The target was 7,8-dihydroneopterin aldolase from Bacteroidota.

Target sequence (residues written without a prefix): MQITIKLKKMRFYAYHGLLPQERITGNNFVVEIIFTADVARSLESDNVDDTINYAAVYNLVKAEMAKPSRLLEHVAGRIFSKIKASFPEITSLKVALAKLNPPVGGEVDASEVIITDNGHPQL

Starting antibody Fv (heavy chain H: and light chain L:, each numbered sequentially): VH: EVQLQESGPSLVKPSQTLSLTCSVTGDSISIYGWSWIRKFPGNKLEYMGYILRSGSTYYHPSLKSRISITRDTSKNQHYLQLSSVTTEDTATYYCANYWGDYWGEGTLVTVSA VL: DIVLTQSPATLSVTPGDSVSLSCRASQSIYMSLHWYQQKSHESPRLLIKYVDIRLSGIPSRFSGSGSGTDFTLSINSVETEDFGMYFCQQAFNYPYTFGGGTKLEIK

In silico complex, binder last:
């Protein structure tokens, strides 16, 4: 059984950025996670042990967002890797990490890094 | 503990189909995805493909027309078939679980006239 | 296909030396890089997954680092049982691919 789960628009205040002032004053970030899992029985059994605990996924994201990095790709990469390692049932994963109101010298609502594996390429 | 063992012919003639069995003990094969990897002379490894717990299969694009990975949960076995072999298919063949933490011992298959 | 280039091809050392093995990817694979060991007449053994997560039972002298395209396996104080082949493997995009390997041998 393949199921898809989304954790939509998880909001964090965090200190990632290339500019030193970003690592001091911080920014608002939004994380979105979409994953597909290869699960056997969750839709039939109503047993939490037969499915992915998405609260545990959230806590992994929270822990990684608390560790400052210069590059958003590095943060998104850590989130991606920790989720894949902690939940072997996940067969495809998308991590979207957005910095709101980025300091780019113009009016931009967000800059966003998206990491997606190809999980299940076309047969 | 989970143990994997490959079995099948050690010698196959060109144009024939190579058929290998992976026998699994210590756990049900239904709880894992399963992969086949081969090691060529010269230590080159190739990830041939896998079958997930859902039954979905994924094959290396260069093998897609010739490869089949299947399973039989009642026998606790999964299988590799590689059709139309040539001498370039000579390799040591390994079965493994999809995540790579359990491996079989490997079996050398030589393709020769 | 994502190409992994390992260097050096051979690394000759004395037990007790500390060494670093390199793996470079042809495109960013973020942190989706695994390290395998294969000793003579044995099957591959997964040492480290996702760059720096050591599997249970793997000695702490093995560690991994890197992200993006450049990755390193470090062995602090090589022991005699560590000699053999080391392969990196990417698990970011299918088809999954292996590097060409580094042979760690006794000097």
């Amino acid at each position: 059984m393949q199921i898809t789960i989304k954790l939509k628009k998880m909001r964090f205040y965090a200190y990632h950025g290339l500019l030193p002032q970003e690592r001091i004053t911080g920014n608002n970030f939004v994380v979105e996670i979409i994953f597909t899992a290869d699960v056997a029985r969750s839709l039939e059994s109503d047993n939490v042990d037969d499915t992915i605990n998405y609260a545990a996924v959230y806590n992994l994201v929270k822990a990684e967002m608390a560790k400052p990095s210069r590059l958003l790709e590095h943060v998104a990469g850590r989130i991606f890797s920790k989720i894949k390692a902690s939940f072997p049932e996940i067969t495809s994963l998308k991590v979207a990490l957005a910095k709101l109101n980025p300091p780019v010298g113009g009016e931009v609502d967000a800059s966003e890094v998206i990491i997606t594996d190809n999980g299940h390429p076309q047969l | 503990e989970v143990q994997l063992q490959e079995s099948g012919p050690s010698l196959v003639k060109p144009s024939q189909t190579l058929s290998l069995t992976c026998s699994v003990t210590g756990d049900s094969i239904s709880i894992y995805g399963w992969s086949w990897i081969r090691k060529f002379p010269g230590n080159k490894l190739e990830y041939m493909g896998y079958i997930l717990r859902s039954g979905s299969t994924y094959y290396h694009p260069s093998l897609k027309s010739r490869i089949s990975i299947t399973r039989d949960t009642s026998k606790n076995q999964h299988y590799l078939q590689l059709s139309s072999v040539t001498t370039e298919d000579t390799a040591t063949y390994y079965c493994a679980n999809y995540w790579g933490d359990y491996w079989g011992e490997g079996t050398l298959v030589t393709v020769s006239a | 296909d994502i190409v992994l280039t390992q260097s050096p091809a051979t690394l000759s050392v004395t037990p007790g030396d500390s060494v670093s093995l390199s793996c470079r990817a042809s495109q960013s694979i973020y942190m989706s890089l695994h390290w395998y060991q294969q000793k003579s007449h044995e099957s591959p053994r997964l040492l480290i997954k996702y760059v720096d997560i050591r599997l249970s039972g793997i000695p702490s002298r093995f560690s991994g680092s890197g992200s993006g395209t450049d990755f390193t396996l470090s062995i602090n104080s090589v022991e005699t049982e560590d000699f053999g082949m080391y392969f990196c493997q990417q698990a970011f995009n299918y088809p999954y691919t292996f590097g060409g390997g580094t042979k760690l041998e006794i000097k």

Every structure and binding outcome described here was computed, not measured.

## Mutant 1: CDR-L3

L:F92→D + L:Y94→S was predicted to be very harmful. In the parent, L:F92 lay against F80 and I115, while L:Y94 touched P121 and hydrogen-bonded to N118 through its backbone. The mutant could not be placed reliably on the target. Aspartate probably suited the hydrophobic F80 and I115 poorly, although serine may have contributed.

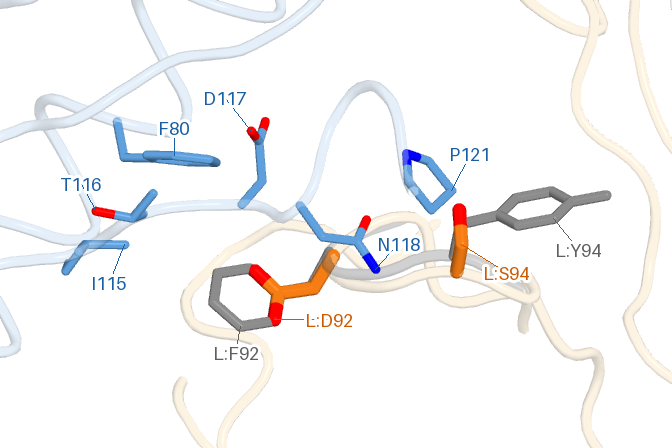
L:F92→D + L:Y94→S overlaid on the parent's pose near F80, I115, N118 and P121, with old side chains gray, new ones orange and target residues blue. Throughout, dashed lines are the polar contacts of just the one model drawn; the discussion ignores those that don't recur across predictions.

## Mutant 2: CDR-L1 and CDR-L3

With L:Y30→L + L:Y94→H, computed binding went down sharply. L:Y30 had rested on G77 in a helix and I115 in a strand. Glycine leaves a flat surface that a ring may cover better than branched leucine. However, the ring touching P121 also changed, and the mutant's pose was too uncertain to show which mattered.

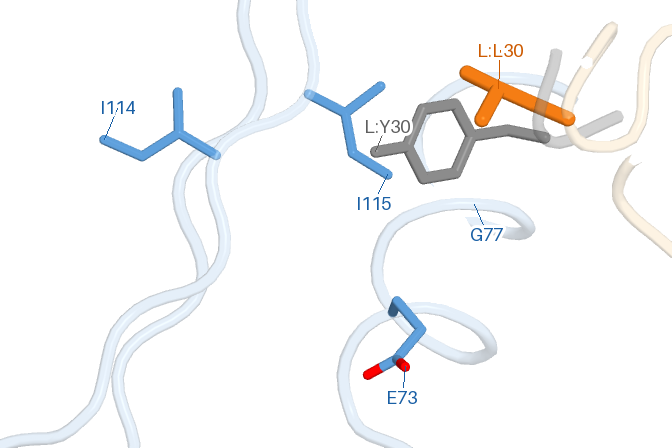
L:Y30→L beside G77 and I115.

## Mutant 3: CDR-L1

L:Y30→W + L:S32→N was expected to hurt severely. Tryptophan kept an aromatic ring at the position facing G77 and I115, and asparagine enlarged a serine that had only grazed F80 and S81. No dependable pose emerged, perhaps because one or both larger side chains crowded the helix.

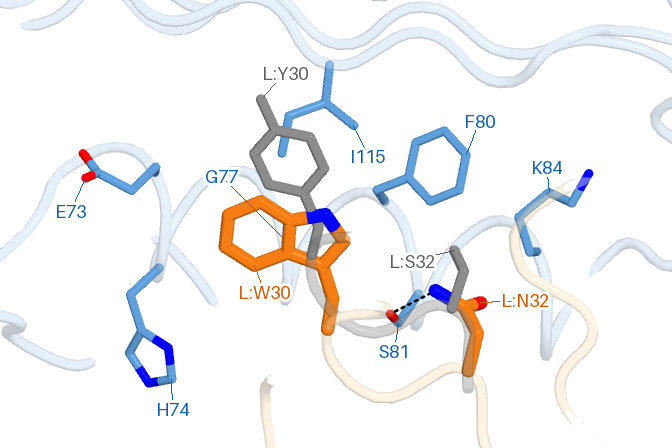
L:Y30→W + L:S32→N near G77, F80, S81 and I115.

## Mutant 4: CDR-H2 and CDR-L3

Predicted affinity decreased with H:Y58→I + L:Y94→W. Both tyrosines had touched P121, and H:Y58 also met H120. Aromatic rings stack well on proline and histidine, so isoleucine may have been a poor replacement, or tryptophan too bulky. The mutant's placement was uncertain.

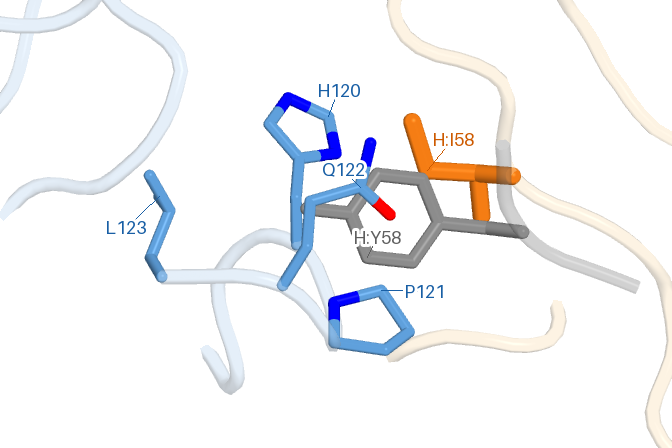
H:Y58→I beside H120 and P121.

## Mutant 5: CDR-H2 and CDR-L1

H:Y50→Q + L:Y30→L was predicted to impair binding greatly, and left no trustworthy pose. H:Y50 had made no consistent target contact, whereas L:Y30 covered G77 and I115. This second setback with leucine cast suspicion on the loss of L:Y30, though H:Y50 could have supported neighboring residues.

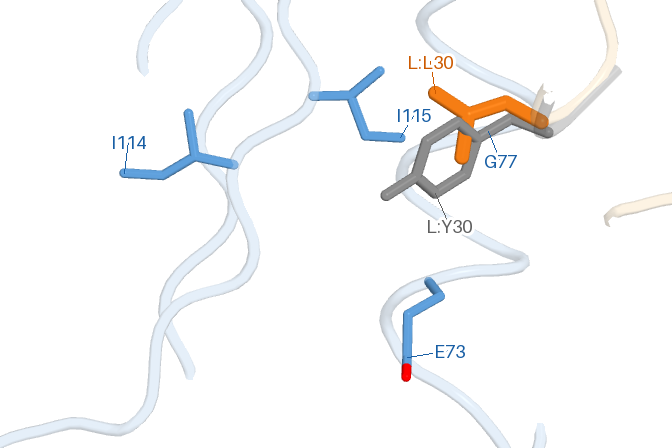
L:Y30→L overlaid on the parent's pose near G77 and I115.

## Mutant 6: CDR-L1 and CDR-L3

L:M31→F + L:Y94→T was predicted to be helpful. Methionine had reached only S81. Phenylalanine kept that contact and its backbone hydrogen bond while spreading along the helix over H74, G77 and R78. Threonine gave up P121 but retained the backbone hydrogen bond to N118 and added one through its hydroxyl.

A broad ring on the helix and a small polar group beside asparagine were both plausible sources of the gain. This mutant became the parent.

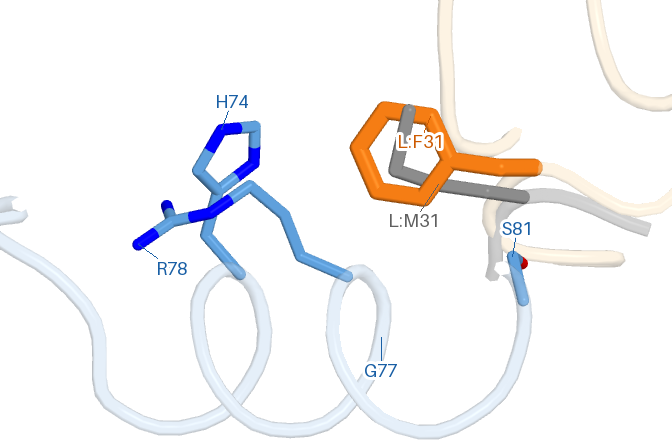
L:M31→F beside H74, G77, R78 and S81.

## Mutant 7: CDR-L1 and CDR-L2

Computed binding went down steeply with L:Y30→W + L:Y50→W. L:Y30 had covered G77 and I115, and L:Y50 had lain farther along the helix on S81, K84 and A85. The complex could no longer be modelled with confidence, suggesting that at least one site could not accept a larger ring or spare its hydroxyl.

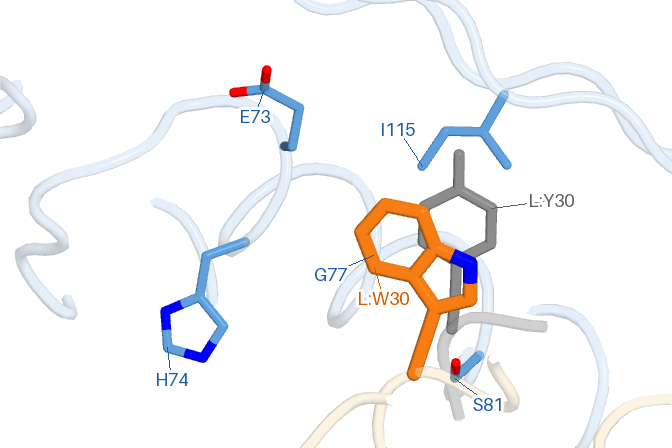
L:Y30→W near G77 and I115.

## Mutant 8: CDR-H2 and CDR-L3

H:S54→W + L:N93→M was expected to hurt badly. H:S54 had sat against M1 with its backbone hydrogen-bonded to D38, where tryptophan may not have fitted. L:N93 had touched D117 and N118 and hydrogen-bonded to the N118 backbone, a role methionine's side chain cannot readily fill. Either change could explain why no reliable pose remained.

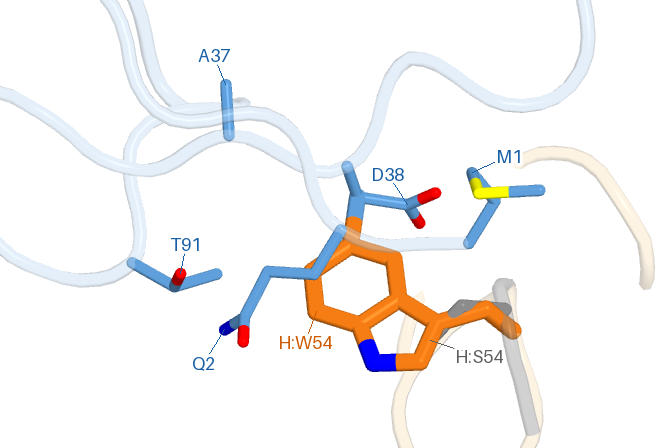
H:S54→W near M1, D38 and T91.

## Mutant 9: CDR-H3

Predicted affinity decreased greatly with H:Y98→L + H:W99→M, and the pose became uncertain. H:Y98 had only brushed P88, but H:W99 had rested on it and hydrogen-bonded to its backbone. Neither new side chain could donate a hydrogen bond, which may have left the P88 carbonyl without a partner.

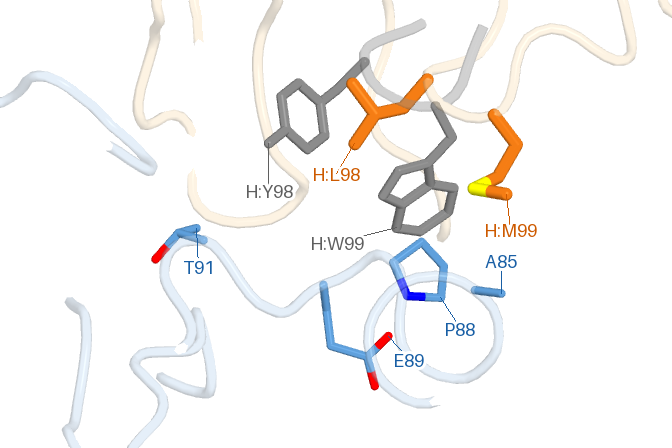
H:Y98→L + H:W99→M near P88 and E89.

## Mutant 10: CDR-L1

L:F31→M + L:S32→A was predicted to be highly harmful. It removed the ring spanning H74, G77, R78 and S81, along with a hydroxyl near F80 and S81. The starting design had held a well-defined pose with methionine, whereas this mutant did not, so the alanine or the combination with L:T94 probably mattered too.

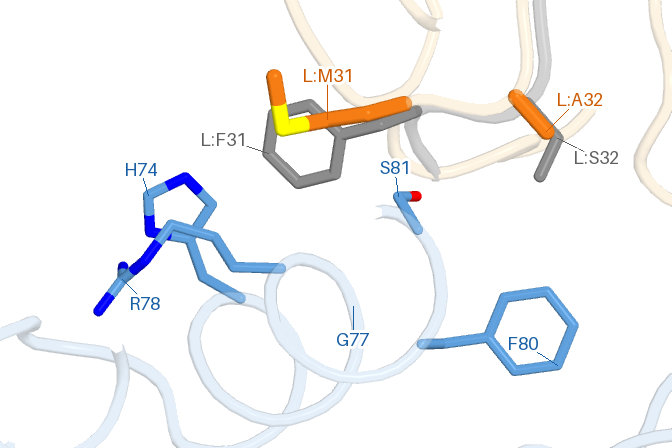
L:F31→M + L:S32→A near H74, G77, R78, F80 and S81.

## Mutant 11: CDR-H2 and CDR-L3

H:R53→K + L:F92→H was predicted to impair binding severely. H:R53 had formed a salt bridge and hydrogen bonds with D38, and lysine at least preserved the charge. Histidine put a smaller, polar ring where L:F92 had met F80 and I115. As with aspartate, polarity there was a likely problem, but no convincing pose was available to check this.

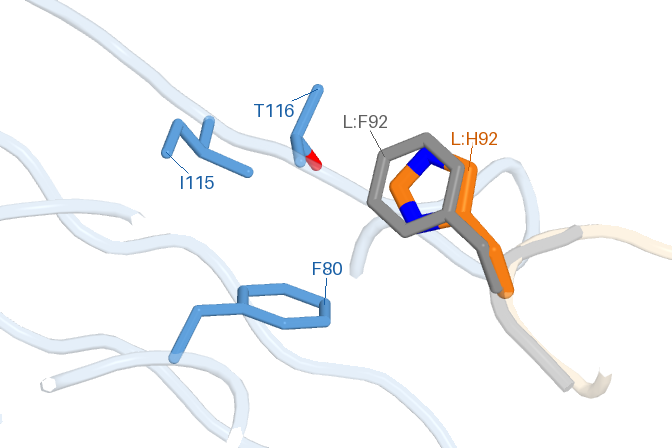
L:F92→H overlaid on the parent's pose near F80 and I115.

## Mutant 12: CDR-L1 and CDR-L3

With L:F31→L + L:T94→D, computed binding went far down and the antibody's placement became unreliable. Leucine lacked the flat face that had covered the helix from H74 to S81. Aspartate replaced the hydroxyl bonded to N118 with a negative charge, possibly unwelcome near D117.

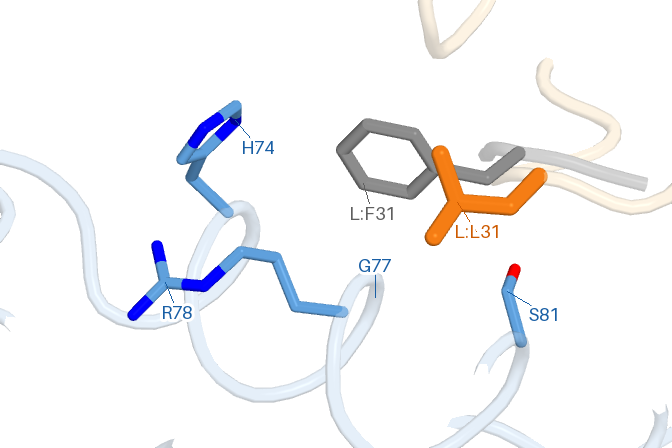
L:F31→L overlaid on the parent's pose near H74, G77, R78 and S81.

## Mutant 13: CDR-H2 and CDR-H3

H:R53→P + H:W99→Q was predicted to improve binding. Proline abandoned arginine's salt bridge and hydrogen bonds and scarcely reached D38. Glutamine still lay against P88 but lost tryptophan's hydrogen bond. Elsewhere, H:Y50 came to rest on H120, while H:L52 left T91 and L:F31 lost its backbone hydrogen bond to S81.

These contacts, mostly losses, did not explain the gain, although proline may have stiffened CDR-H2 in a useful shape. Evidently neither the salt bridge nor the hydrogen bond to P88 was indispensable, which weakened the explanation for mutant 9. Both substitutions passed into the new parent.

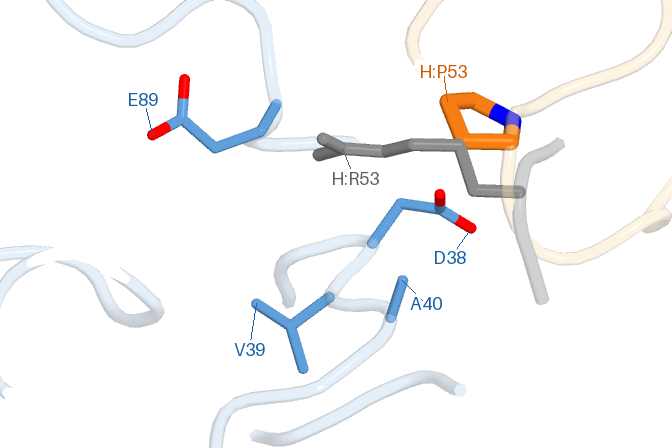
H:R53→P near D38 and A40.

## Mutant 14: CDR-L1

L:Y30→S + L:F31→Y was expected to hurt greatly. Serine was probably too small to cover G77 and I115, and tyrosine added a hydroxyl to the ring lying on H74, G77, R78 and S81. No credible pose remained, as with every earlier replacement of L:Y30, so the effect of that hydroxyl was unresolved.

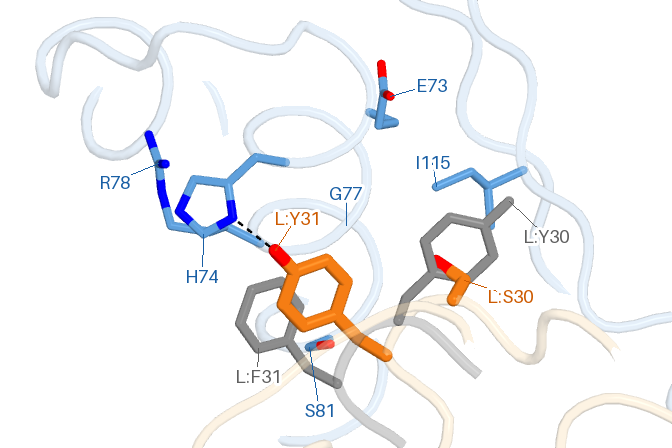
L:Y30→S + L:F31→Y near H74, G77, R78, S81 and I115.

## Mutant 15: CDR-H1 and CDR-H3

Predicted affinity increased with H:I31→S + H:Y98→R. Neither residue at H:31 touched the target consistently. Where H:Y98 had merely skimmed P88, arginine hydrogen-bonded to its backbone, giving that loop a donor again. This made arginine the likelier contributor, though an indirect effect of serine could not be excluded. Both substitutions were kept.

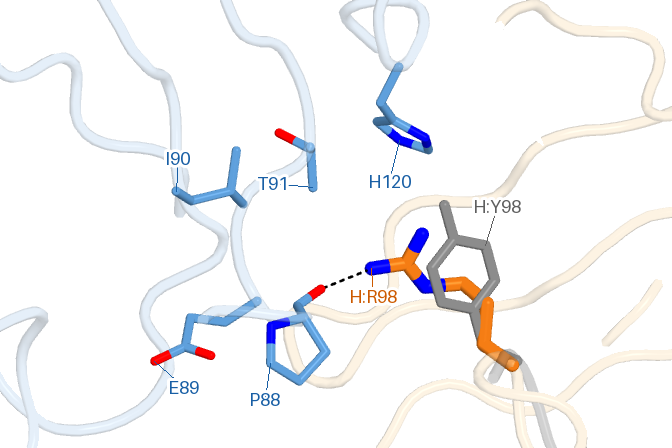
H:Y98→R near P88 and E89.

## The final design

Mutant 15 was the best overall, with a confidently modelled interface and far higher predicted affinity than the starting design. It carried H:I31→S + H:R53→P + H:Y98→R + H:W99→Q + L:M31→F + L:Y94→T.

Final sequence: VH: EVQLQESGPSLVKPSQTLSLTCSVTGDSISSYGWSWIRKFPGNKLEYMGYILPSGSTYYHPSLKSRISITRDTSKNQHYLQLSSVTTEDTATYYCANRQGDYWGEGTLVTVSA VL: DIVLTQSPATLSVTPGDSVSLSCRASQSIYFSLHWYQQKSHESPRLLIKYVDIRLSGIPSRFSGSGSGTDFTLSINSVETEDFGMYFCQQAFNTPYTFGGGTKLEIK

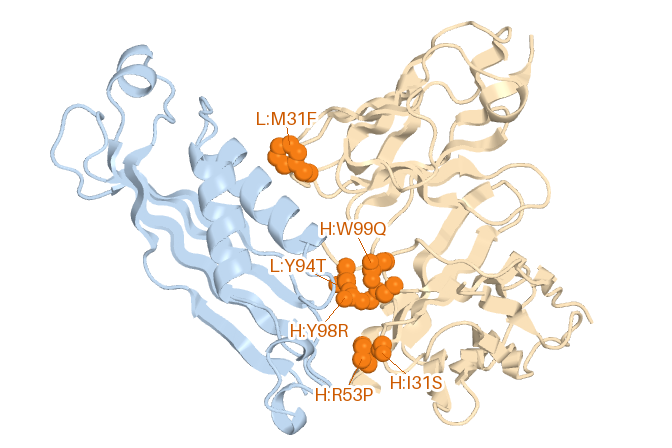
The final complex, with the target pale blue, the antibody pale orange and side chains that differ from the start as orange spheres.

Because substitutions always came in pairs, preferences at single positions remained inferences. On the helical face, the predictions favored aromatic side chains: L:Y30 over G77 and I115, L:F31 along H74, G77, R78 and S81, L:Y50 on S81, K84 and A85, and L:F92 against F80 and I115.

At the target's loops, they favored hydrogen bonding from L:N93 and L:T94 to N118 and from H:R98 to the P88 backbone, with H:Q99 alongside. CDR-H2 completed the interface. H:Y50 hydrogen-bonded to H120, which H:L52 and H:S56 also touched, and H:Y58 rested on P121. H:L52 also met D38 and T91, while the small H:S54 hydrogen-bonded to D38, which needed no salt bridge from H:53.

The predictions argued most consistently against replacing L:Y30. They also disfavored mutants with a polar residue at L:92, a replacement for L:F31 or L:S32, aspartate at L:94, or tryptophan at H:54, L:50 or L:94.